The starting design is a 69-residue minibinder that lays its helix and the edge of its sheet against a helical patch and adjoining loop of the nucleotide exchange factor GrpE. All structures and binding outcomes here are computed, not measured.

Target sequence: MADTQPIMIEVGAGELIDKITILNIKSERMSDEAKLKNVRHELGVLSAARDAALEDTAELQKLTAALKEVNEALWVIEDDIRECERDKDFGEKFVALARAVYVTNDKRAALKKDINLETGATIVEEKSYTEFD

Starting binder: GEFTIEYFRDENGDLIIEIQVIDPDDPSRNFFIRFRATGSRLRVERFEGDPFQLPDFIFLARTLARALQ

Backbone model:
């Protein structure tokens, strides 16, 4: 127990926004009301955290929209993969879908990184944390 | 970069699933993982590189293992 002072942890804004976009997609596309109740609750909690922690800049709005589009593509790709599983079809179509997961997740990771850079420079106040460590 | 996914049964009948990423322009992005599926269990037997997409690779491997067991 070398350090007992309160710990401030930098929350990765890209991870927060990613979760929010996924929850928005779920709220738009799911039909199971019990699951939707949980989705709406979690979306409310995370949206409040976003509003409290992040400045809503035009650049953040642009990146958020782009990240949502990527996650919408992943939703469709993963549904198509489940169709391959149901049909036990793991030929060329499955390989193309698996590659699409990889390519699309590469874009998702890049967008999360861009969000971290856009918001981390405005939130983290890096000089203060570095000096206290 | 180049993405491949392959599966086969080894000499013991176990299902092996291998995913490989090769990026000639940025070798720091190279990645390899081998899964071994025995019944309903999936084990990472080996990997090399940065596992930044590991959840997605596990998803793909579980899909194959579920269907081919």
């Amino acid at each position: 127990m070398a350090d007992t002072q309160p710990i401030m942890i930098e929350v990765g804004a890209g991870e927060l926004i990613d979760k929010i976009t996924i929850l928005n997609i779920k709220s738009e596309r799911m039909s199971d009301e019990a699951k939707l109740k949980n989705v709406r609750h979690e979306l409310g909690v995370l949206s409040a955290a976003r509003d409290a922690a992040l400045e809503d800049t035009a650049e953040l709005q642009k990146l958020t929209a782009a990240l949502k589009e990527v996650n919408e593509a992943l939703w469709v790709i993963e549904d198509d993969i489940r169709e391959c599983e149901r049909d036990k079809d793991f030929g060329e179509k499955f390989v193309a879908l698996a590659r699409a997961v990889y390519v699309t997740n590469d874009k998702r990771a890049a967008l999360k990184k861009d969000i971290n850079l856009e918001t981390g420079a405005t939130i983290v106040e890096e000089k203060s944390y570095t000096e206290f460590d | 970069g180049e993405f491949t996914i392959e599966y086969f049964r080894d000499e013991n009948g176990d299902l092996i699933i291998e995913i490989q990423v090769i990026d000639p322009d940025d070798p720091s992005r190279n990645f390899f993982i081998r899964f071994r599926a025995t019944g309903s269990r999936l084990r990472v037997e080996r990997f090399e590189g940065d596992p930044f997409q590991l959840p997605d690779f596990i998803f793909l491997a579980r899909t194959l293992a579920r269907a081919l067991q």

On the binder's first strand, F3 rests on the target's A98, R99 and Y102. Binder Y7, L64, A67 and L68 gather around target F90, while binder R29 and R66 form salt bridges with target D106 and E85, respectively. Throughout, residues numbered up to 69 are the binder's, and higher numbers are the target's. Each round is compared with the parent, the best design so far.

## Round 1: F3M

Is a colleague right to think that F3M binds more poorly than the parent? Yes, predicted binding is weaker. F3 lies against three target residues, whereas the methionine variant cannot be placed reliably. A flexible chain may be a poor substitute for the flat ring, and F3 stays.

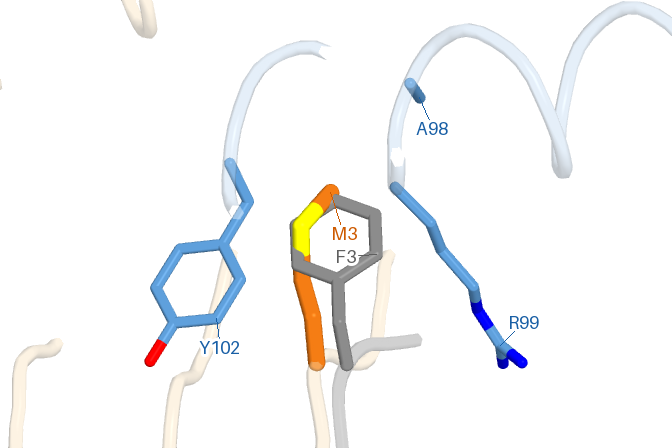
F3M beside target A98, R99 and Y102, with the old side chain gray, the new one orange and target residues blue. Here and below, any dashes link polar atoms that lie close in one sampled model; the description keeps to bonds found in a majority of the models.

## Round 2: Q53H

Will Q53H let the binder engage the target more strongly? Yes, far more strongly in the prediction, and it becomes the parent. On the binder's helix, glutamine touches Y102 and N105 and hydrogen-bonds to the Y102 backbone. Histidine keeps both neighbours but bonds to D106, an acidic partner that plausibly suits its ring. Binder D56 also ceases to sit near the like-charged E78.

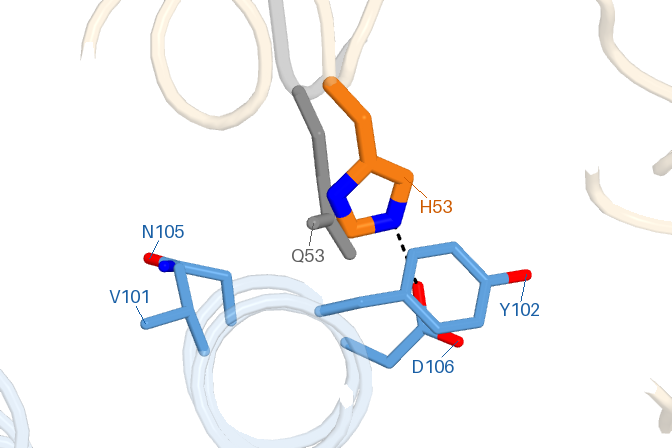
Q53H with target V101, Y102, N105 and D106.

## Round 3: A67D

Does A67D leave binding unchanged? No, predicted binding drops sharply, so A67 stays. Near the helix's end, alanine sits against F90. Aspartate still reaches that ring but brings a negative charge close to E85, and binder I5 loses F94. Repulsion in a partly nonpolar setting is a likely cause.

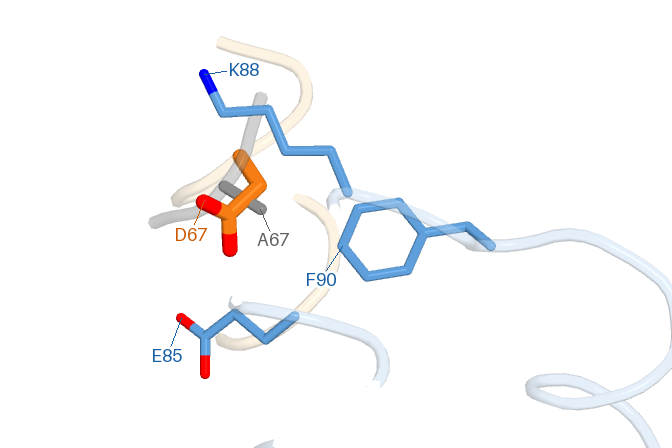
A67D with target E85, K88 and F90.

## Round 4: Y7L and F52V

What do Y7L and F52V together do to complex formation? It is predicted to be strongly disfavoured, and neither is kept. On the first strand, leucine meets F94 where tyrosine met F90. On the helix, valine loses phenylalanine's contact with A109. The binder shifts, gaining some contacts but losing those of V21 and R29 with Y102 and bringing D56 near the like-charged D106. Either smaller side chain could be responsible.

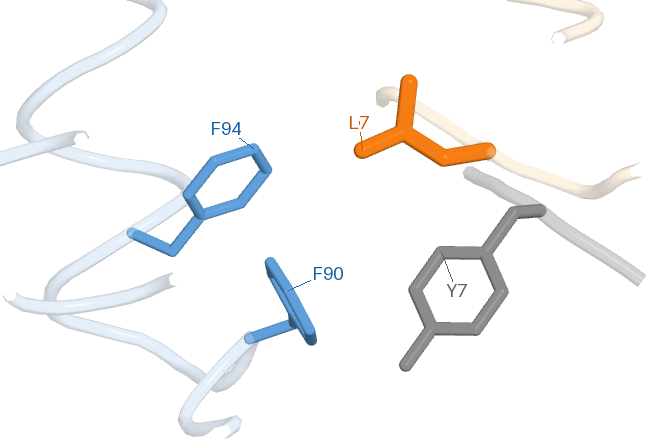
Y7L with target F90 and F94.

## Round 5: R66A

If R66A were made, would binding suffer? Yes, modelled binding suffers badly, and R66 stays. Arginine extends from the helix to lie along E85 and form a salt bridge, while alanine hardly reaches it. The loss probably reflects both charge and length.

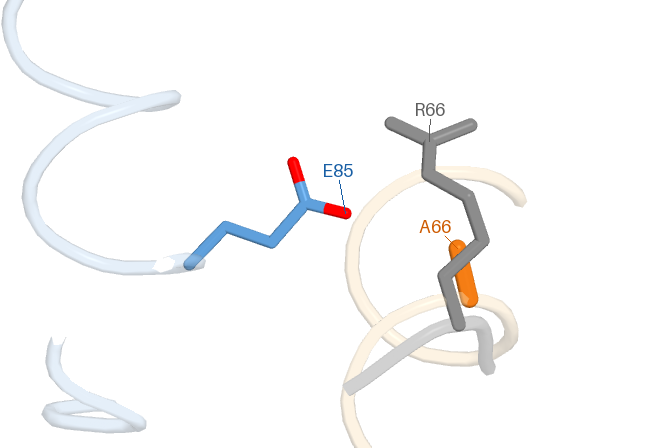
R66A with target E85.

## Round 6: T63I

Does T63I favour or disfavour binding? It is predicted to do neither, so the parent stands. Isoleucine keeps this helix position's contacts with I81 and E85 and adds F90, but binder R66 no longer lies along E85. The gain and loss may cancel.

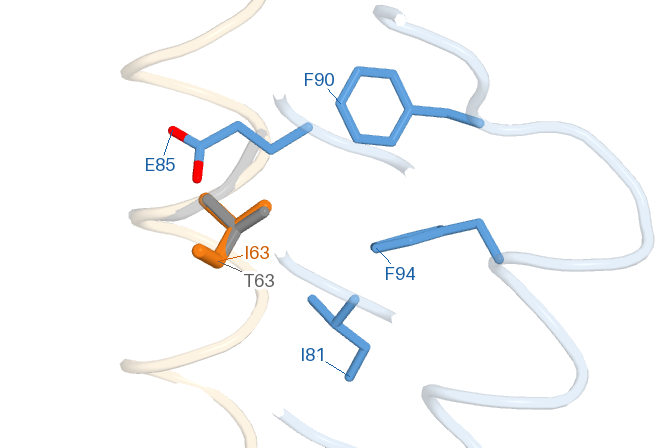
T63I with target I81, E85, F90 and F94.

## Round 7: F3D

Is it true that the F3D variant binds more poorly than the parent? Yes, it is predicted to, and it is dropped. Aspartate forms a salt bridge with R99 but gives up A98 and Y102, and the backbone hydrogen bond between binder G1 and R99 disappears. A charge pair apparently cannot replace the ring's broad coverage.

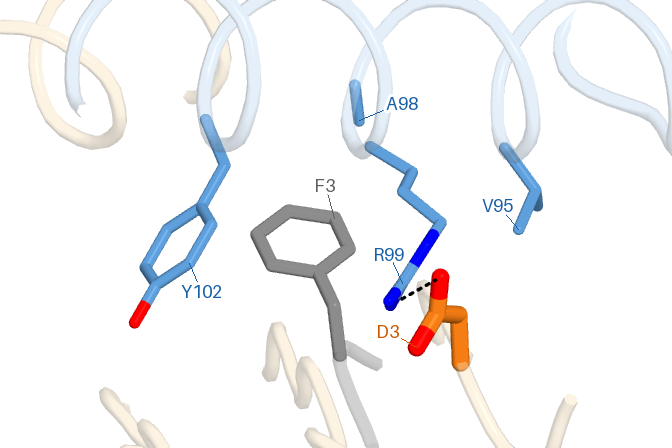
F3D with target V95, A98, R99 and Y102.

## Round 8: Y7V

Will Y7V give the binder a stronger hold? No, the computed hold is weaker, and Y7 stays. Tyrosine reaches from the strand to F90 in the target's loop, whereas valine makes no lasting contact. Leucine also missed F90, which suggests that this position needs an aromatic ring's reach.

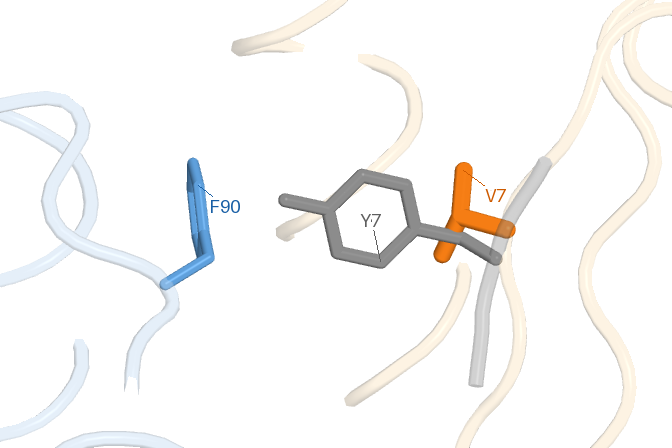
Y7V with target F90.

## Round 9: G1M and F59Y

Do G1M and F59Y leave binding as it is? No, predicted binding goes up, and both pass into the parent. At the binder's tip, methionine lies against R99 and Y102, where glycine offered only a backbone hydrogen bond. On the helix, tyrosine keeps phenylalanine's contacts with E78 and I81. Elsewhere, H53 loses N105 and T63 loses I81. Methionine's added surface is a plausible benefit, but neither change is tested alone.

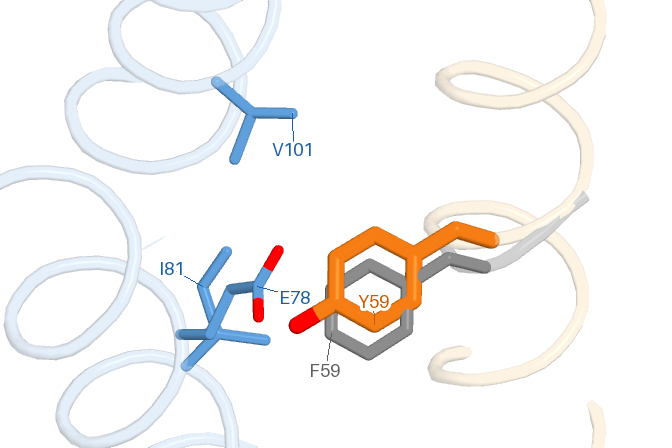
F59Y with target E78, I81 and V101.

## Round 10: F3Y and R29A

How does complex formation fare with F3Y and R29A? It is predicted to be heavily disfavoured, and both are discarded. Tyrosine adds a hydroxyl to the ring that sits on A98, R99 and Y102, while alanine removes the binder loop's salt bridge to D106. No dependable placement emerges, so contacts cannot apportion the blame.

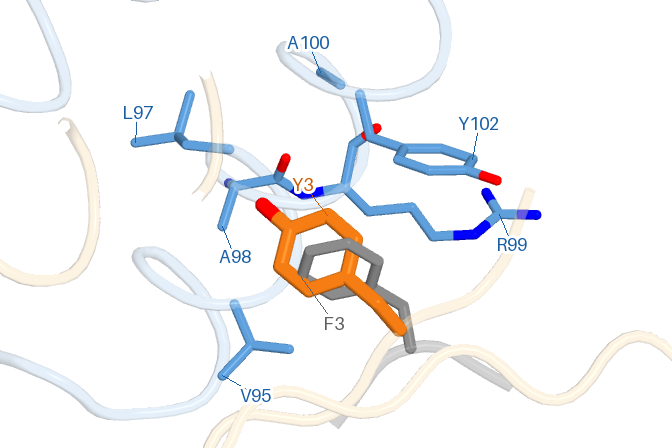
F3Y, laid onto the parent's pose, with target V95, L97, A98, R99, A100 and Y102.

## Round 11: D56L and R66K

Would binding suffer with D56L and R66K? Yes, severely in the prediction, so neither helix change is kept. Leucine touches V101 and Y102 but lacks aspartate's hydrogen bond to N105. Lysine, though still positive, only grazes E85, and binder Y59 loses E78. Two polar links vanish together, and either may matter.

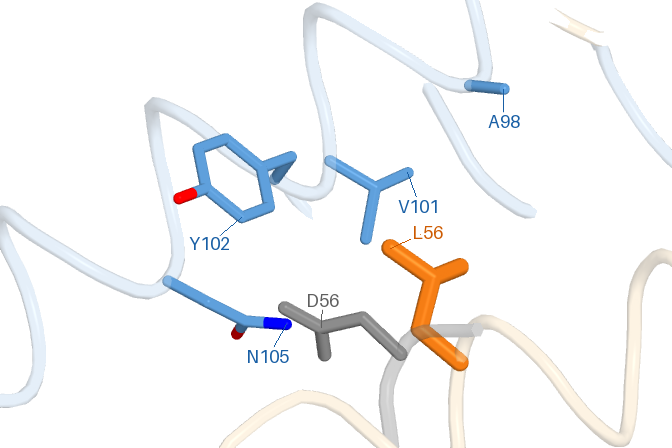
D56L with target A98, V101, Y102 and N105.

## Round 12: F3E

Does F3E help or hinder binding? It greatly hinders predicted binding, and F3 stays. Glutamate might in principle pair with R99, but the variant finds no reliable pose. Losing the ring again seems costly, though contacts do not explain why the drop is larger than with aspartate.

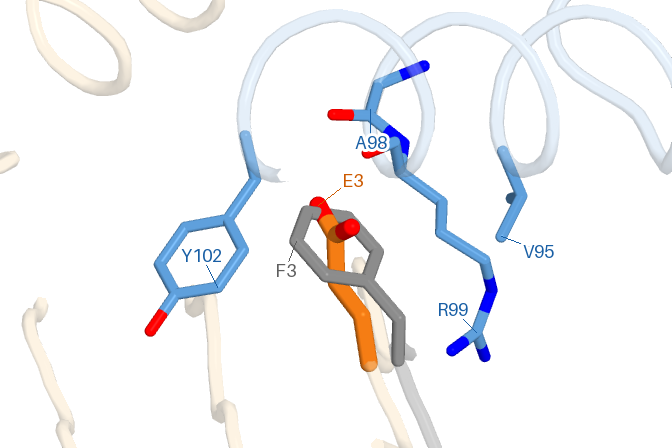
F3E with target V95, A98, R99 and Y102.

## Round 13: F31E

Would a colleague be right to expect poorer binding from F31E? No, predicted binding is stronger, and this becomes the parent. On the third strand, phenylalanine has no consistent contact with the target. Glutamate touches Y102 and hydrogen-bonds to it, plausibly because a carboxylate suits the tyrosine hydroxyl. Binder Y59 also gains V101.

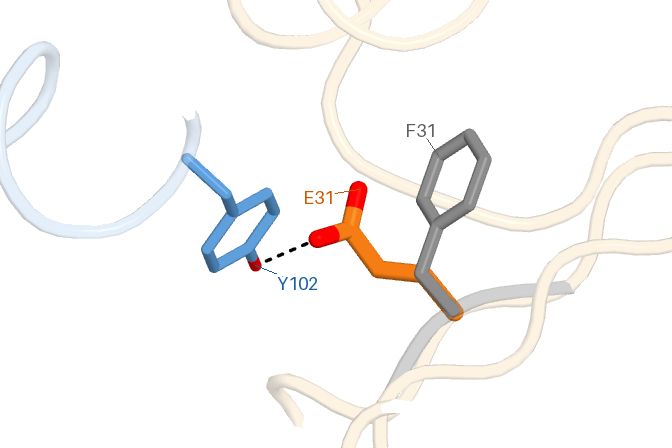
F31E with target Y102.

## Round 14: D56N and Y59R

Will D56N and Y59R tighten the binder's grip? No, the modelled grip is far weaker, and the parent stands. Asparagine merely brushes V101, Y102 and N105, without aspartate's hydrogen bond. Arginine scarcely meets E78 despite their opposite charges, and loses tyrosine's contacts with I81 and V101. Binder R66 also stops lying along E85. The helix seems to sit more loosely, through either change or both.

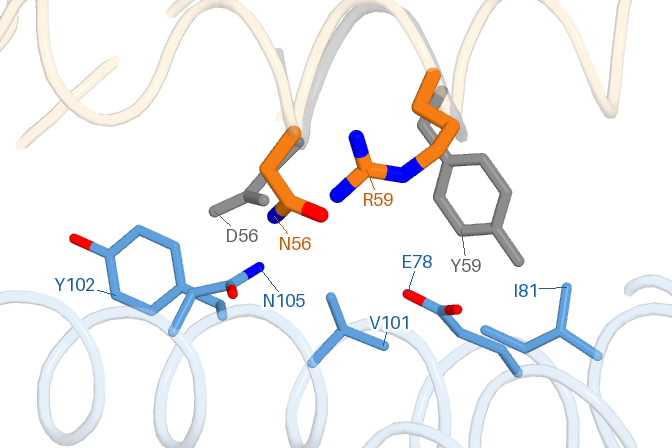
D56N and Y59R with target E78, I81, V101, Y102 and N105.

## Round 15: D56A

Is binding unchanged by D56A? No, computed binding goes down, and D56 stays. Alanine still touches N105 but loses the hydrogen bond and the contact with V101, which binder L60 picks up. Leucine and asparagine also lacked that bond, consistent with its being useful.

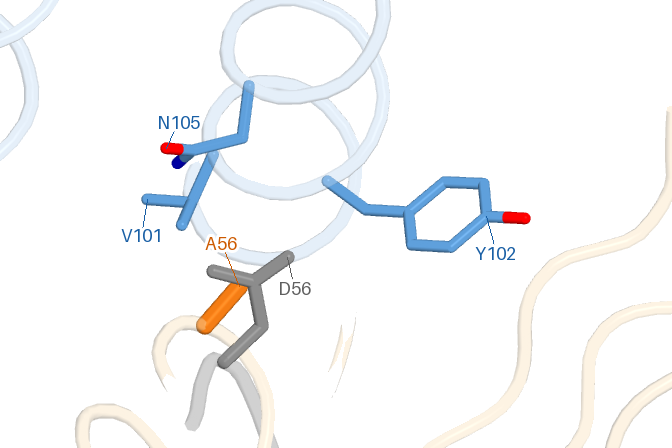
D56A with target V101, Y102 and N105.

## Round 16: Y59E

What does Y59E mean for complex formation? It is predicted to be disfavoured, so Y59 stays. Tyrosine spans E78, I81 and V101, whereas glutamate holds none of them, and binder R66 fits less closely against E85. An acid probably suits neither the nonpolar pair nor E78.

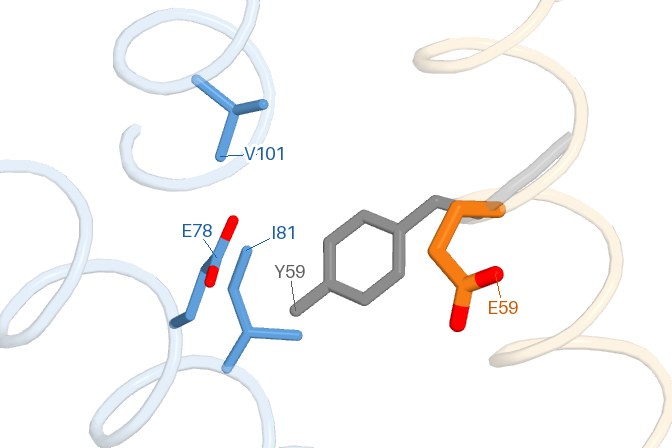
Y59E with target E78, I81 and V101.

## The resulting design

The best design overall carries G1M, F31E, Q53H and F59Y. It is predicted to bind far better than the start, with a confidently modelled interface.

Final binder: MEFTIEYFRDENGDLIIEIQVIDPDDPSRNEFIRFRATGSRLRVERFEGDPFHLPDFIYLARTLARALQ

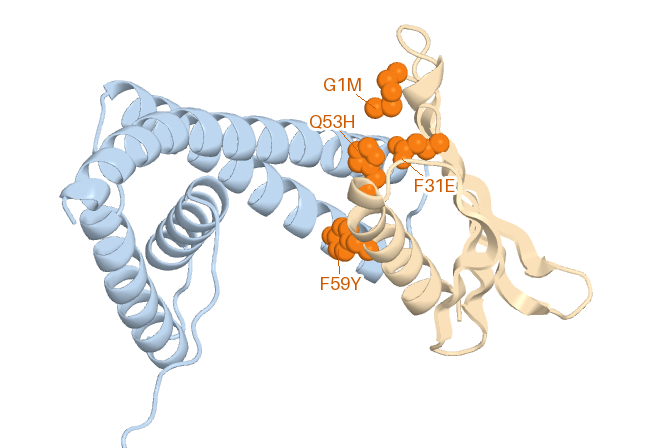
The whole final complex, with the target pale blue, the binder pale orange and side chains that differ from the start as orange spheres.

## What does GrpE want from a binder?

The predictions favour aromatic rings over the target's nonpolar surfaces: phenylalanine at binder position 3 against A98, R99 and Y102, tyrosine at 7 reaching F90, and a ring at 59 over I81. Methionine at 1 with tyrosine at 59 is favoured as a pair.

Around these, they favour well-matched polar partners: histidine at 53 for D106, glutamate at 31 for Y102, aspartate at 56 for N105 and arginine at 66 for E85. Position 63 accepts threonine or isoleucine.

They disfavour trading the rings at 3, 7 and 59 for the smaller, flexible or charged side chains tried, and placing an acid at 67 beside E85. A new contact is not enough by itself, since even a salt bridge can come with weaker predicted binding when it replaces a well-seated ring.